Tuning a minibinder against a bacterial PilZ domain protein

The target is a bacterial protein containing a PilZ domain, and the binder is a 71-residue miniprotein.

Target sequence: MAKKTVLTSAELAYINELVNGSPVESGELRSGFRVDGGEKANGLLLQLAAKANLTLEAELEDYCMSFPLQLNQDEFQAIQLQLAPPTIYERGPVLRAWRLHLDEPLPLLSNDGSETALSVHELSPNGLLVDTGPKRKAPKHLHLRLALPGEASLEIDAHRIRDAAGGMTAYEVEYPQDRDAERIRSYLYEQHQRLHPELQPELPTETLADTPEHS

Starting binder: GIIFREIEGDEEFVVDLDGNIADVTEYDKKLGFKLRLHVEMFEGPPTNEEILLIVEIHNYYRNLWLAKLRQ

The predicted pose of the binder on its target:
Amino acid sequence: MAKKTVLTSAELAYINELVNGSPVESGELRSGFRVDGGEKANGLLLQLAAKANLTLEAELEDYCMSFPLQLNQDEFQAIQLQLAPPTIYERGPVLRAWRLHLDEPLPLLSNDGSETALSVHELSPNGLLVDTGPKRKAPKHLHLRLALPGEASLEIDAHRIRDAAGGMTAYEVEYPQDRDAERIRSYLYEQHQRLHPELQPELPTETLADTPEHS
Amino acid sequence: GIIFREIEGDEEFVVDLDGNIADVTEYDKKLGFKLRLHVEMFEGPPTNEEILLIVEIHNYYRNLWLAKLRQ
């Protein structure tokens, strides 16, 4: 372990000027971290994002949430980092993705949108617990669509892992479209907030409200 | 805290709010709840300018969440 002074006071002041560019009072409120110090400051943020993955982790008593940070442009073409929907993990001896139990199972649809006899009773970012109906052999592979409430269905590719209790079957799932994987994480996050509102670190939101005095 | 990790490296460390390197375990115990910015570098270590930017990104989200906790 090395003792090291990383930056001088002048270097710190300079970077703070690069980071704190645009006035918020202009009514241009955004939910993400913004660099608004001209071409040099934007270049530094773009350079960093090209060299690294940035992930914000929030730990609470029973859960850990891991938010990817992504570059986005707002409607005014400003570059900013925003939190993407998180993966939720249960804290324990082994890190494990949180599994949503669905009181109302989600239907699996054929590729033409018609309902199949299959339904999802548990959902995680990479797993499904599927009810294949009475007397039905669980297929080894699924290429179907998953219907999320209030949204267009999304494509899934899944393969069978094991039989599970209650005549259900566990599948490992992939989402061919990356945006659909993000939709699943968003859905799981929304459901987690509904089920455990007292345990959530809230996502930062844009406000006109004051920053805390000590910051 | 901020945790730096090189993809092929084995070490993690925390950069505290003043930019000093600290042990991850000690920093986590001080906060009571834990907010960490993980920086996984694809190529080489970050420059000093990049470290400062990383600290500001961390501080931005930390301050937003602290403000939420006061509500």

The site centers on a target strand running from Ala52 to Leu60, flanked by hydrophobic residues such as Leu44, Leu48 and Leu81. The binder pairs its fourth strand with this one through backbone hydrogen bonds and lays its helix alongside. All structures and outcomes here are model predictions, untested by experiment. Each variant is compared with the parent sequence, the best design up to that point, and mutations always refer to the binder.

After Glu56Ile and Leu64Ala, the binder is predicted to roughly match the starting design in affinity. On the helix, Ile56 keeps the contact with target Phe33 and adds Ile15 and Leu18, while the small Ala64 only grazes target Pro204, where leucine packed. Gain and loss may cancel.

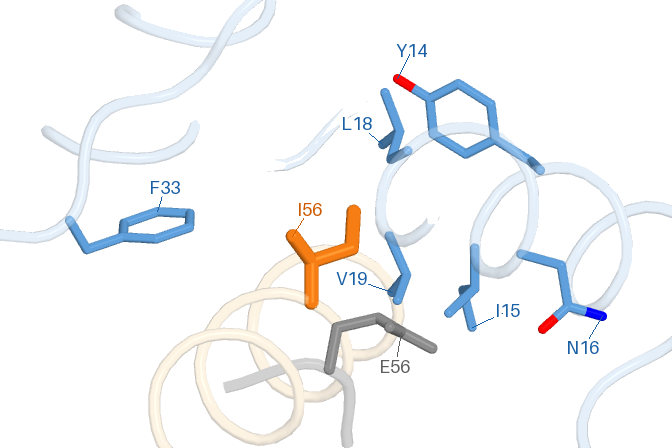
Glu56Ile near target Ile15, Leu18 and Phe33, with the old side chain gray, the new one orange and target residues blue. Throughout, dashed lines are the polar contacts of just the one model drawn; the text counts only contacts that most of the models share.

Predicted binding strength for the His38Tyr and Met41Val variant seems level with the parent sequence. Tyr38 reproduces histidine's hydrogen bonds to target Thr55 and Glu57. Further along the strand, the shorter Val41 loses most of methionine's contact with target Lys51, at no evident cost.

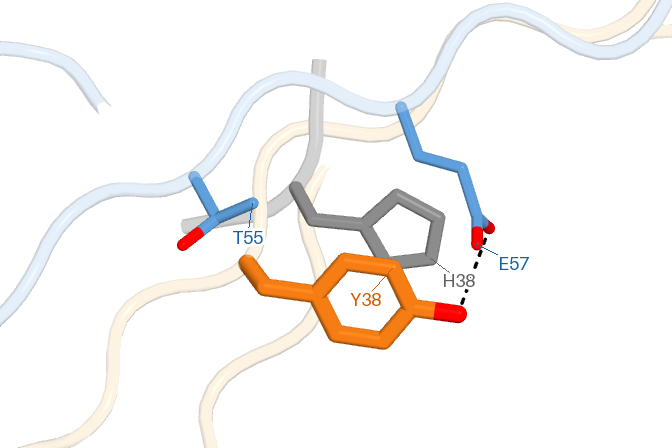
His38Tyr beside target Thr55 and Glu57.

For Ala22Leu, Glu56Lys and Arg70Lys, the model's call on binding is neutral. Positions 22 and 70 have no lasting target contact before or after. Lys56 rests on target Phe33 as glutamate did, despite the reversed charge.

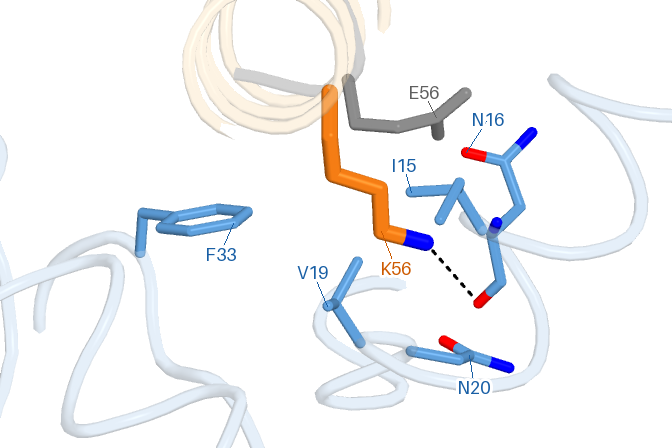
Glu56Lys near target Val19 and Phe33.

If Tyr61Leu and Arg70His were made, binding would probably be compromised. Tyr61 reaches from the helix to target Phe33, Leu56, Leu69 and Leu83, and hydrogen bonds to the backbone of Leu81. Leucine, shorter and lacking a hydroxyl, merely brushes Leu56, and the binder shifts. Position 70 stays out of contact, so losing the ring is the likelier cause.

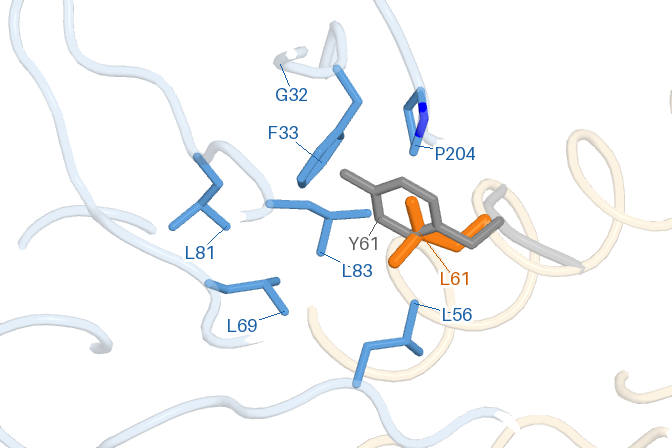
Tyr61Leu among target Phe33, Leu56, Leu69, Leu81 and Leu83.

Per the model, binding after Glu49Asp and Glu56Arg moves upward. Both helix positions keep their partners, target Leu44 for position 49 and Phe33 for position 56, so the contacts do not explain the gain. This variant becomes the parent sequence.

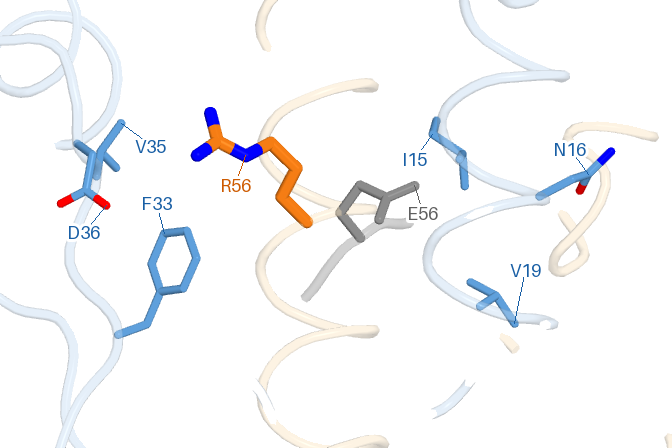
Glu56Arg near target Phe33 and Asp36.

With Leu17Ile and Leu53Tyr, the binder is expected to bind less tightly. Leu53 nestles among target Phe33, Leu44, Leu45 and Leu48, whereas tyrosine keeps only Leu45 and reaches Val35. Binder Tyr61 also loses its hydrogen bond, suggesting that the bulkier ring disturbs the helix's fit. Ile17, on the second strand, loosens a contact with target Val19 and may share the blame.

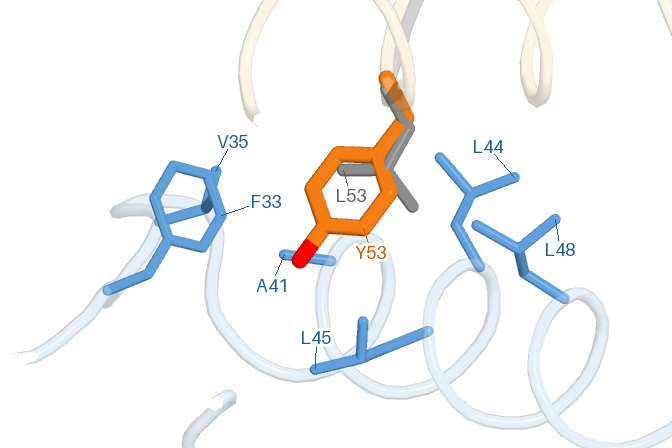
Leu53Tyr among target Phe33, Val35, Leu44, Leu45 and Leu48.

After Glu11Phe and Leu52Asp, the model shows near parity in affinity with the parent sequence. Position 11 lets go of target Met1, and position 52, now charged, lets go of Ile15. The binder resettles, with its Val39 against target Leu54 and its Met41 against Leu48, which may compensate.

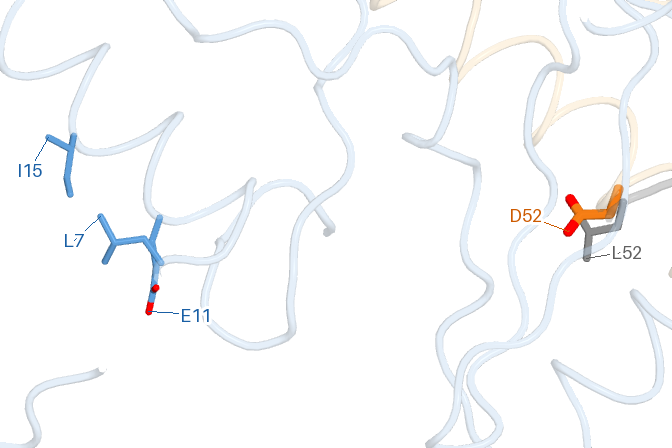
Leu52Asp near target Leu7, Glu11 and Ile15.

Modelled binding strength for the Phe33Ser, Val39Gln and Asp49Ser variant is far lower than for the parent sequence. In the parent, binder Phe33 covers target Ala58 and Leu60, Val39 lies lightly against Leu54, and Asp49 meets Leu44. The variant cannot be placed reliably, so its contacts are unknown. Making two hydrophobic strand residues polar is a plausible cause, though no single mutation is isolated.

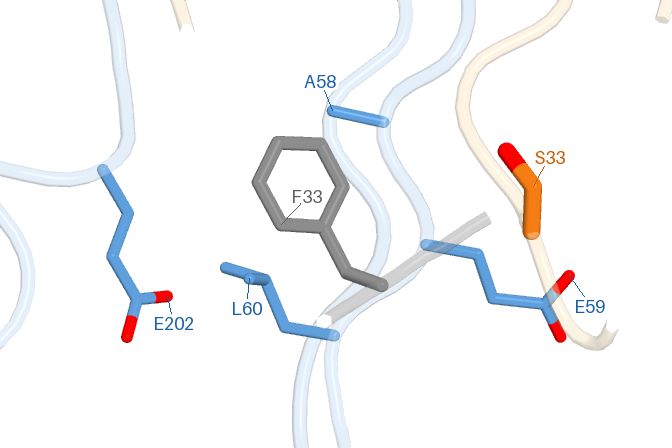
Phe33Ser near target Ala58 and Leu60, with the variant laid onto the parent's pose.

For Arg56Val and Ile57Val, the predicted effect on binding is favorable. Both helix positions give up target Phe33: Val56 just skims Tyr14 and Leu18, while Val57 retains Leu81. The binder shifts, bringing its Val39, Met41 and Lys68 onto target Leu54, Leu48 and Pro201. Smaller side chains may allow a better fit, but the Glu11Phe and Leu52Asp variant gained those same contacts without benefit, so the explanation is incomplete. Both valines are carried forward.

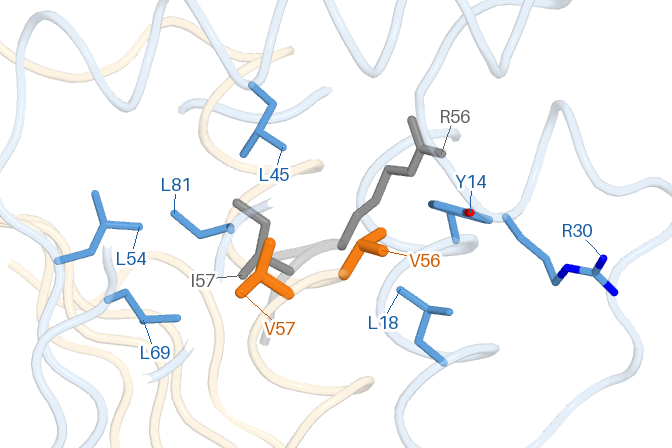
Arg56Val and Ile57Val with target Tyr14, Leu18 and Leu81.

If Ile3Phe and Phe4Leu were made, predicted binding would be severely compromised. On the first strand, Ile3 touches target Val6 and Leu7, and Phe4 touches Leu12 and Ile15. Neither replacement holds a contact, the binder moves, and the salt bridge from its Arg36 to target Glu57 breaks. All these side chains are hydrophobic, so shape appears to matter here.

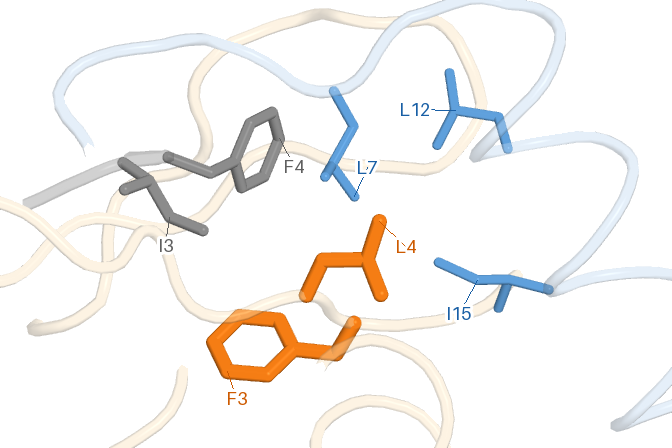
Phe4Leu and Ile3Phe near target Leu7, Leu12 and Ile15, with the old binder laid onto the new pose.

Per the model, Glu26Tyr, Phe42Lys and Val57Ile move binding upward. In the loop after the pairing strand, Phe42 lay across target Lys51, Ala52 and Asn53. Lysine keeps the backbone pairing and packing with Lys51 and adds a hydrogen bond to the backbone of Ala50. The restored Ile57 still meets target Leu81, and position 26 remains out of contact. The new bond may help, but the credit belongs to the three mutations together, and all enter the parent sequence.

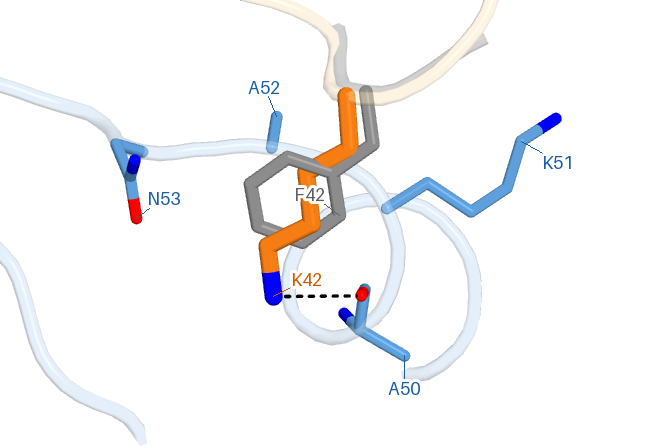
Phe42Lys beside target Ala50, Lys51, Ala52 and Asn53.

With Phe13His, Lys34Glu and Leu69Phe, the binder is expected to bind about as tightly as before. His13 picks up target Val19, and Phe69 takes over leucine's contact with Leu60. Glu34 puts a negative charge next to target Glu59, normally unfavorable, but their backbone hydrogen bond survives, which may matter more.

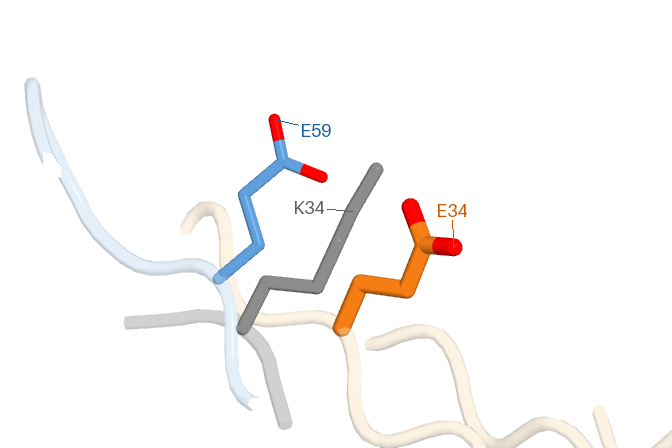
Lys34Glu beside target Glu59.

After Asp49Glu and Val56Lys, predicted affinity stays close to that of the parent sequence. The longer Glu49 still meets target Leu44, and position 56 trades target Leu7 for Tyr14 and Phe33. Lysine's long hydrocarbon stem can pack against rings, which may make this an even exchange.

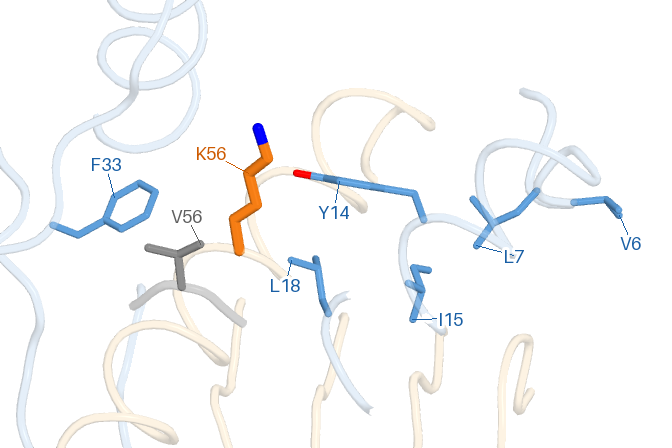
Val56Lys near target Leu7, Tyr14 and Phe33.

Computed binding strength for the Lys42Leu and Asp49Gln variant looks level with the parent sequence. Gln49 stays on target Leu44. Leu42 keeps the pairing with target Lys51 but drops the hydrogen bond to Ala50, so that bond seems dispensable and is a doubtful explanation for the earlier gain.

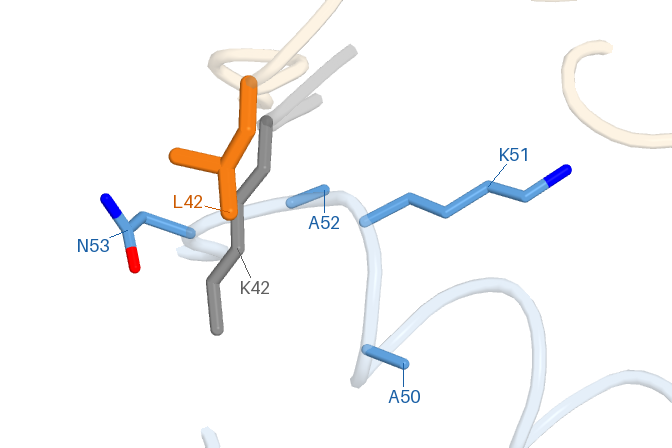
Lys42Leu beside target Ala50 and Lys51.

For Glu40Arg and Lys42Arg, the predicted effect on binding is neutral. Position 40 holds target Asn53 through its backbone, which a charge reversal leaves intact. Arg42 repeats lysine's contacts with target Ala50 and Lys51.

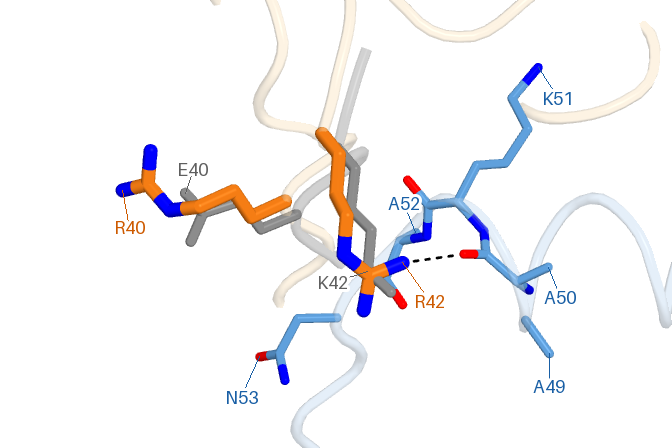
Lys42Arg and Glu40Arg along target Ala50, Lys51 and Asn53.

If Leu35Arg and Leu37Gly were made, binding would probably be badly compromised. Both leucines project from the pairing strand onto target Leu56, with Leu35 also reaching Ala58. The model finds no dependable placement for the variant. Arginine likely forces a charge into a hydrophobic patch, while glycine removes a side chain and tends to destabilize strands.

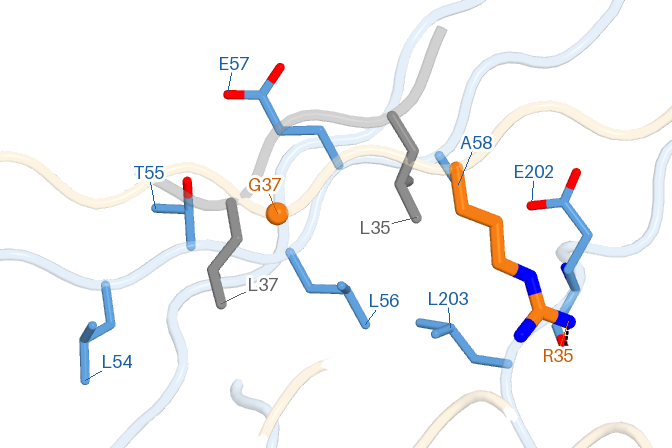
Leu35Arg and Leu37Gly near target Leu56 and Ala58.

The best design carries Glu26Tyr, Phe42Lys, Glu49Asp and Glu56Val. It is predicted to bind far better than the starting design, and its interface is modelled with confidence.

Final binder: GIIFREIEGDEEFVVDLDGNIADVTYYDKKLGFKLRLHVEMKEGPPTNDEILLIVVIHNYYRNLWLAKLRQ

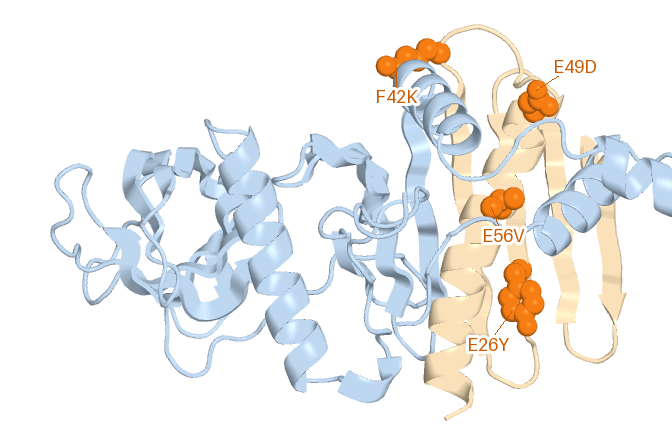
The final complex, with the target pale blue, the binder pale orange and side chains that differ from the start as orange spheres.

For this target, the predictions favor a binder strand that pairs with the backbone from target Lys51 to Glu59 and presents hydrophobic side chains at binder positions 33, 35, 37 and 39. On the helix, they favor a leucine at 53 against target Leu44, Leu45 and Leu48, an isoleucine or valine at 57 against Leu81, and a tyrosine at 61 against Leu56, Leu69 and Leu83. Binder Ile3 and Phe4 also look worth keeping as a pair, as does the salt bridge from Arg36 to target Glu57.

Binder positions 34, 38, 40 and 42 pair through their backbones and accept different side chains, and 49 and 56 are also permissive. Since the mutations came in groups, these preferences are inferences. The changes the predictions argue against are polar residues or glycine on the strand's hydrophobic face, a bulky ring at 53, and a smaller side chain at 61.